# Reading the interface of a minibinder against a UspA domain protein

The target is a UspA domain protein, or one domain of it: MGQHILVPVDGSPQSEAALEYVLDSYADAEVTILHVVDPASPFGYGDDENFDFESYQAEGKRRHERATELLEEYGELASERGVAFDTRLKTGKPAVEILEAADDEDVDLIVMGSRGRSGVGRVLFGSVAETVTRRATVPVTIFKQRDDEKR

The starting design is a 67-residue minibinder: QSVYEIIAEVALEILRLLDSNPEIDRVSFRRKDGGMEAYIYYPDKVLLITIDKNGKKTYYEYDLSNQ

Structure prediction before any mutation:
Amino acid sequence: MGQHILVPVDGSPQSEAALEYVLDSYADAEVTILHVVDPASPFGYGDDENFDFESYQAEGKRRHERATELLEEYGELASERGVAFDTRLKTGKPAVEILEAADDEDVDLIVMGSRGRSGVGRVLFGSVAETVTRRATVPVTIFKQRDDEKR
Amino acid sequence: QSVYEIIAEVALEILRLLDSNPEIDRVSFRRKDGGMEAYIYYPDKVLLITIDKNGKKTYYEYDLSNQ
Repeated sequence: MGQHILVPVDGSPQSEAALEYVLDSYADAEVTILHVVDPASPFGYGDDENFDFESYQAEGKRRHERATELLEEYGELASERGVAFDTRLKTGKPAVEILEAADDEDVDLIVMGSRGRSGVGRVLFGSVAETVTRRATVPVTIFKQRDDEKR
Repeated sequence: QSVYEIIAEVALEILRLLDSNPEIDRVSFRRKDGGMEAYIYYPDKVLLITIDKNGKKTYYEYDLSNQ
């Protein structure tokens, strides 16, 4: 049988390109599509002195809903191409959860995007990708979306 | 400087190149024999950088246009 490939996704064009590459290039693979929800700071709401519990709960619910929708959309892509796949949702630091999933599933390859959904500070250099590349014990392929490859 | 530090520096440089150079589609990294292999994919070629267990870098280029 083919390889077991871990594909972290976050809705970014880079993560979509990474998944499409795997689906097009490794038809015999088993693909684990992983999304990691990084806990957002609840203190980004009400920068006065008051925590807004309703805003905190609403943001958490929206992140969960987006995560569920994201995995469903990517699962549909894999299903349409007839590639064996599984979806996984984790909560935690993305690089940590990606590395842990790779070990837990005995994957052969990690394929991921160069950046996440939006940049903050060093996010432009893909701090998650840098950490995964540095720490992974299996090959890692990093994708960058190009303008002419959006569809 | 340890081989791990050399590998980390090269990997970071390659990720920065991926981010800044529109010609590059993807890069791939594999740890091997205490070192690393890094592949940089252009539309018509692949650059391979190897780092052995002692930190020695060797560079290769493979033409894809007629392969």

The site centres on a target strand, V140 to F143, flanked by loop residues P139 and K144. Target helices contribute Y21, E130, T133, R134 and R135, while other loops supply S114, L124, F125 and A136. The binder pairs its first strand with the target strand through backbone hydrogen bonds and lays its first helix alongside, against target F125, E130 and I142.

All structures and binding effects here are computed, not measured. Each design is built on the running best and compared with it, and every replacement is in the binder.

## 1. L15→E + R26→E

This design is predicted to bind far more weakly than the start, and no reliable pose emerges. In the starting complex, helix residue L15 rests on target E130 and I142, and strand residue R26 lies across target Y21, T141 and F143. A glutamate at 15 would put negative charge beside another acid and a hydrophobic side chain, a plausible cost, although either replacement could be responsible.

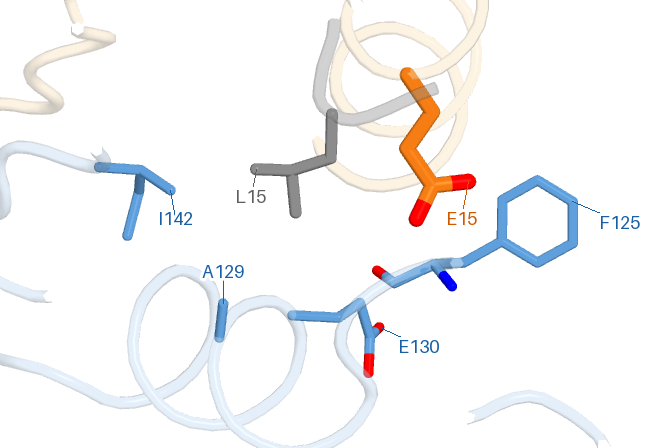
L15→E laid onto the earlier pose near target F125, A129, E130 and I142, with the old side chain gray, the new one orange and target residues blue. The close-ups each come from a single predicted structure, whose polar contacts are dashed; the text counts only contacts that most of the models share.

## 2. L12→A + L15→W + R26→Q

Predicted binding is reduced, and the model cannot place the binder with confidence. Helix residue L12 only grazes target E130 to begin with. Tryptophan may be too bulky for the space L15 fills against target I142, while glutamine shortens the side chain covering target Y21 and F143. These effects cannot be separated.

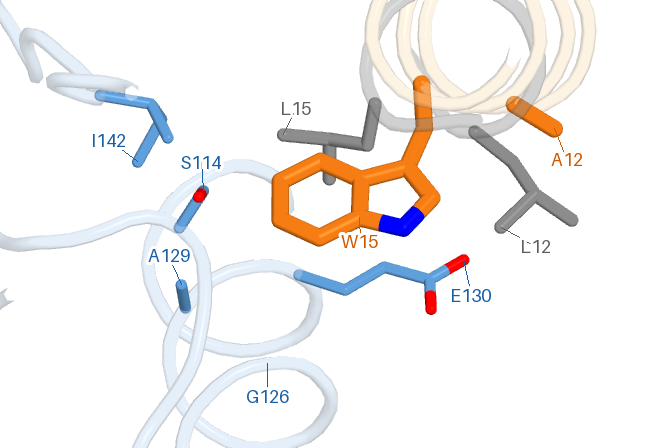
L15→W and L12→A near target S114, E130 and I142.

## 3. S20→D + R26→K + P43→N

The three replacements are predicted to diminish binding sharply, leaving the pose uncertain. Helix residue S20 had only brushed target K144, and loop residue P43 had no lasting contact. Lysine keeps the charge of R26 but lacks its flat guanidinium group, which can stack on aromatic rings. Losing the proline might also loosen the binder's fold.

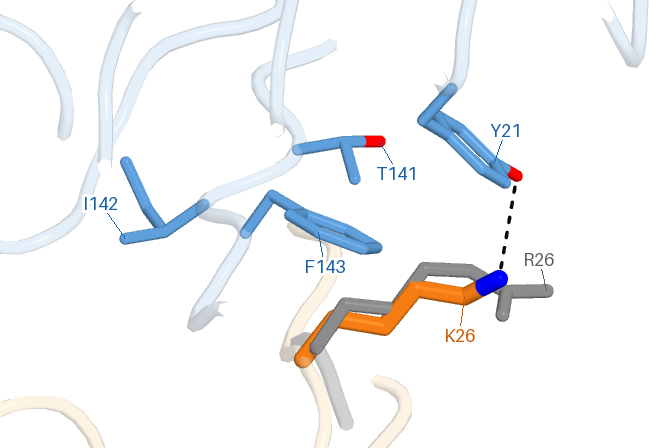
R26→K beside target Y21, T141, I142 and F143.

## 4. L18→F + I24→V

The design is predicted to bind more weakly and has no dependable pose. Helix residue L18 sits against target I142 and K144, with its backbone hydrogen-bonded to K144, whereas loop residue I24 scarcely reaches target R146. A rigid ring at the more closely packed position is the likelier problem, though that is an inference.

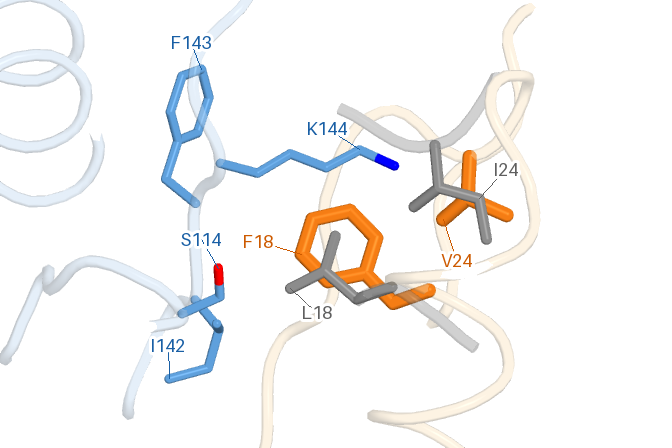
L18→F and I24→V near target S114, I142, F143 and K144.

## 5. D25→N + F29→Q

Predicted binding is reduced, with no well-defined complex. Both positions belong to the pairing strand. D25 forms a salt bridge with target R146 but also lies near the like charge of target E149, so neutralizing it cuts both ways. F29 covers target T133 and I142, a surface that polar glutamine probably suits less well.

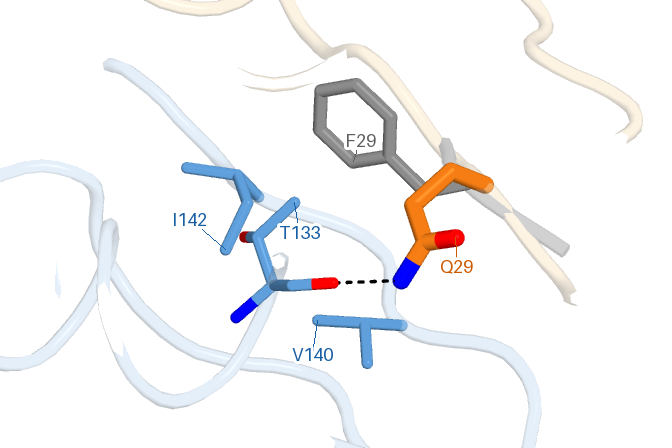
F29→Q beside target T133, V140 and I142.

## 6. D25→S + R26→H

This pair is predicted to boost binding. S25 keeps the backbone-to-backbone hydrogen bond with target K144, shedding both the salt bridge to target R146 and the unfavorable approach to target E149. H26 no longer reaches target Y21 but still lies on target T141 and F143. Relief of repulsion or the fit of a compact ring could explain the gain. Both replacements enter the running best.

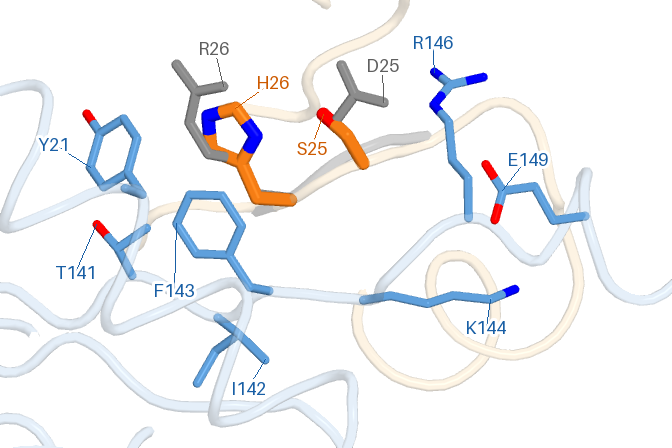
D25→S and R26→H among target Y21, T141, F143, K144, R146 and E149.

## 7. Y39→N + S65→R

Predicted binding is improved, and both replacements are carried forward. Neither position 39, in the second strand, nor position 65, in a loop, touches the target consistently before or after. Elsewhere, the backbone hydrogen bond to target K144 is lost by binder D19 and regained by binder N21, and binder S28 loses its hydrogen bond to target T141. The contacts do not explain the improvement.

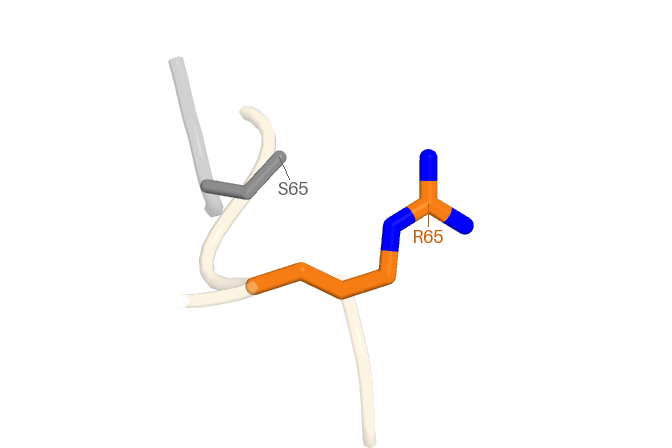
S65→R, with no target residue close enough to be drawn.

## 8. L12→A + D19→E

The result is predicted to bind much more weakly than the running best. L12 now packs against target E130, and alanine hardly reaches it. In the same helix, E19 preserves the salt bridge that D19 made with target R115 and adds some packing there. Binder H26 also slips off target T141. Lost packing is a reasonable explanation, since the charge pair survives.

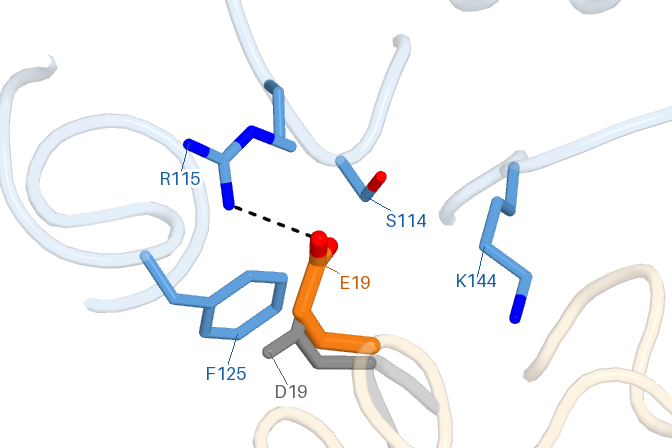
D19→E near target S114, R115, F125 and K144.

## 9. H26→M + F29→T

Predicted binding falls steeply. M26 retains target T141 and F143 and extends to target Y21, T29 keeps both the contact with target T133 and the backbone bond to target V140, and binder S28 recovers its hydrogen bond to target T141. The contacts thus offer no clear cause, although threonine buries much less surface than phenylalanine.

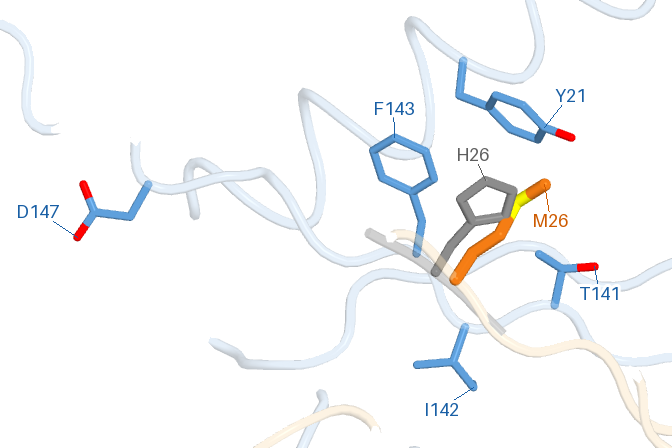
H26→M beside target Y21, T141, I142 and F143.

## 10. L18→I + R30→M + R31→F

These replacements are predicted to diminish binding greatly, and the pose becomes unreliable. In the pairing strand, R30 had rested on target P139, and R31 had hydrogen-bonded to the backbone of target R134, which a phenylalanine side chain cannot do. Isoleucine branches closer to the backbone than leucine and may fit less well against target I142 and K144.

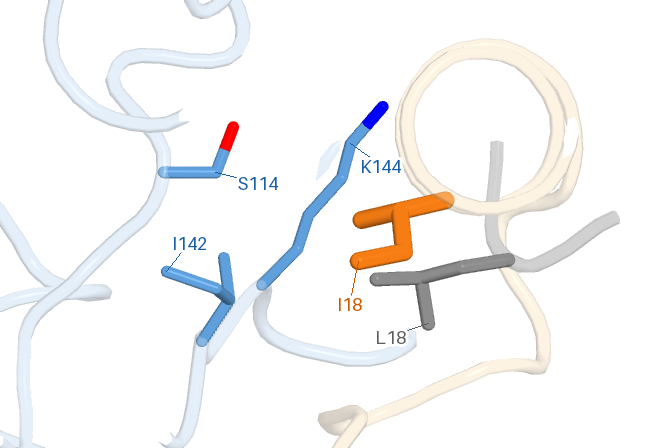
L18→I near target S114, I142 and K144.

## 11. A11→I + D19→E + N21→D

This design is predicted to bind more tightly. Helix residue A11 hardly reached target T133, whereas I11 packs against both T133 and R134. E19 exchanges the salt bridge with target R115 for a hydrogen bond to target S114 and packing on target F125. Loop residue D21 keeps its backbone bond to target K144, where a negative charge may also help, though binder S25 loses its bond to that residue.

D19→E also appears in design 8, with the opposite outcome, so its company evidently matters. The added hydrophobic contact at 11 is an attractive but unproven explanation. All three replacements join the running best.

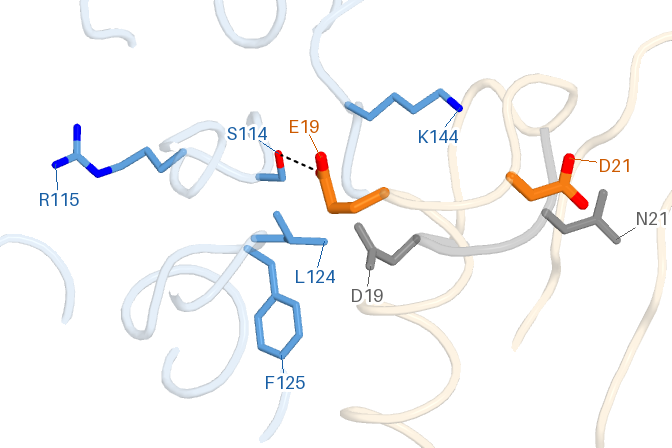
D19→E and N21→D near target S114, R115, L124, F125 and K144.

## 12. L18→F + E19→Q

Predicted binding is strongly reduced. F18 keeps the leucine's contacts and adds target F125 and F143, but Q19 leaves target S114 and F125 for L124. Binder L15 loses target I142, binder R16 loses target F125, and binder I24 loses its backbone bond to target K144. The larger ring may be gaining contacts at its neighbors' expense.

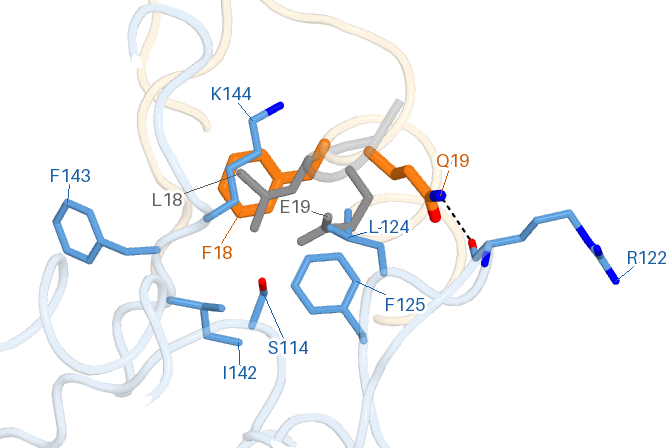
L18→F and E19→Q near target S114, L124, F125, I142, F143 and K144.

## 13. L18→E + H26→Q

The binder is predicted to bind far more weakly, and its pose shifts. E18 forms a salt bridge with target K144 but gives up the packing on target I142. Q26 keeps the histidine's contacts and adds a hydrogen bond to target Y21. Binder V3 and I7 move onto the target helix, while I11 and L12 lose their hold on it. The new polar bonds apparently do not repay the disrupted packing.

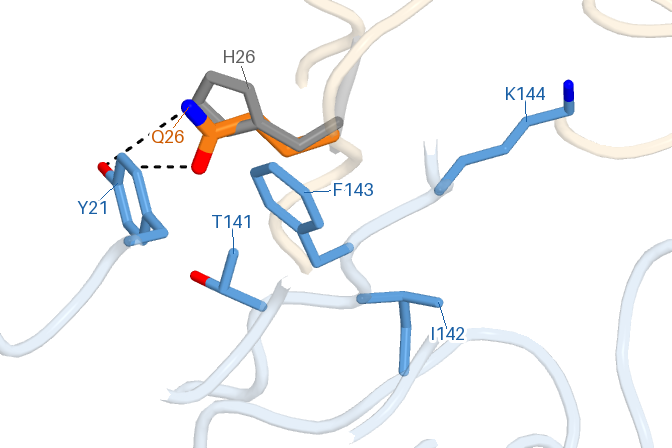
H26→Q beside target Y21, T141, I142 and F143.

## 14. E19→F + E23→D

Predicted binding is essentially unchanged, so the running best stays. F19 packs against target S114 and R115 in place of the glutamate's hydrogen bond to S114 and contact with F125. Loop position 23 stays clear of the target, and binder S25 regains its backbone bond to target K144. Position 19 seems able to accommodate quite different chemistry.

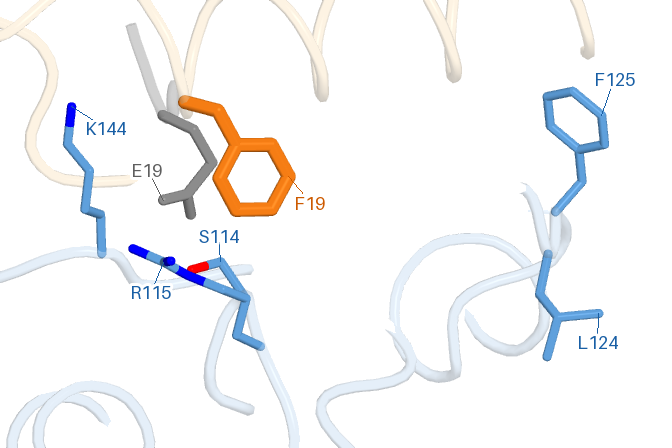
E19→F near target S114, R115, L124 and F125.

## 15. R16→A + L18→I + F29→Y

A large drop in binding is predicted. Shortening helix residue R16 removes its contact with target F125, and binder L15 loses F125 too. I18 and Y29 keep their predecessors' contacts. Binder E19 gains a salt bridge with target R115, while binder I24 loses its backbone bond to target K144. Uncovering F125 may be costly, but the altered shape at 18 or the added hydroxyl at 29 could also contribute.

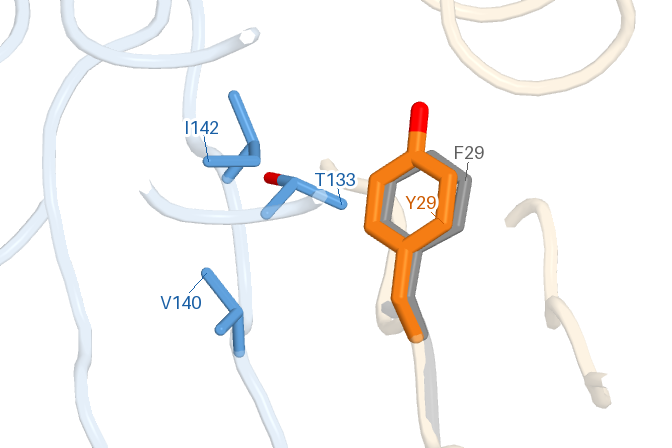
F29→Y beside target T133, V140 and I142.

## 16. L18→Q + H26→Y

Predicted binding is greatly reduced. Q18 hydrogen-bonds to the backbone of target I142 instead of packing against that residue, while Y26 touches target T141 and F143 as histidine did. Binder E19 gains a backbone bond to target K144, but D21 and I24 lose theirs, and binder R16 leaves target F125. As in design 13, a polar residue at 18 seems a poor exchange for hydrophobic contact.

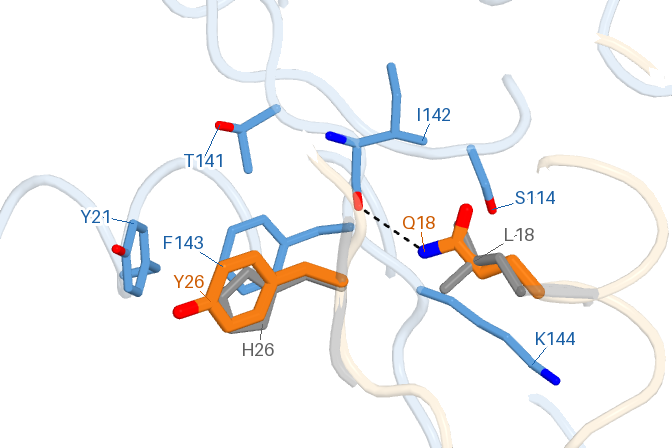
L18→Q and H26→Y near target Y21, S114, T141, I142, F143 and K144.

## The final design and what the target favors

The overall best is design 11, which carries A11→I + D19→E + N21→D + D25→S + R26→H + Y39→N + S65→R. It is predicted to bind far more tightly than the start, with a confidently modelled interface.

Its sequence is: QSVYEIIAEVILEILRLLESDPEISHVSFRRKDGGMEANIYYPDKVLLITIDKNGKKTYYEYDLRNQ

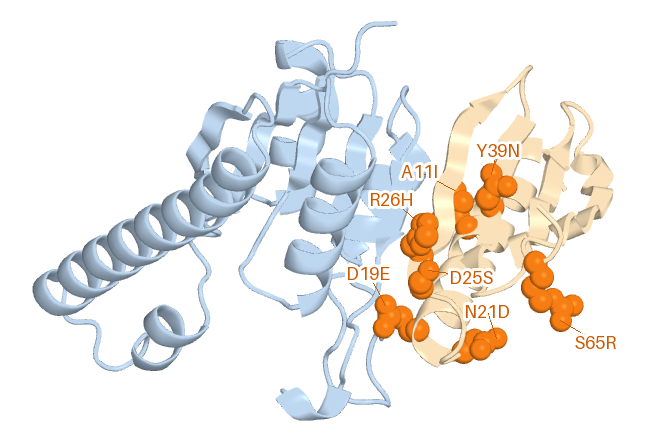
The whole final complex, with the target pale blue, the binder pale orange and side chains that differ from the start shown as orange spheres.

Because replacements always come in groups, preferences at single positions remain inferences. The predictions favor a binder strand that pairs with the target's, with V27 and F29 bonding to the backbones of target I142 and V140. Along it, they favor a small neutral residue at 25, histidine at 26 over target T141 and F143, and phenylalanine at 29 over target T133 and I142. R30 and R31 extend the contact to target P139 and R134.

On the binder helix, the predictions favor aliphatic side chains: I11 against target T133 and R134, L12 and L15 against target F125 and E130, and L15 and L18 against target I142. R16 helps cover target F125, and the backbones of binder residues 18, 21 and 24 hold target K144. Position 19 is more permissive, accepting glutamate or phenylalanine in the right company.

The predictions argue against trimming L12 or R16, replacing L15, H26 or F29, and above all altering L18, where every design with an aromatic, β-branched or polar substitute fares worse. An extra hydrogen bond or salt bridge is not expected to compensate for disturbing this packing.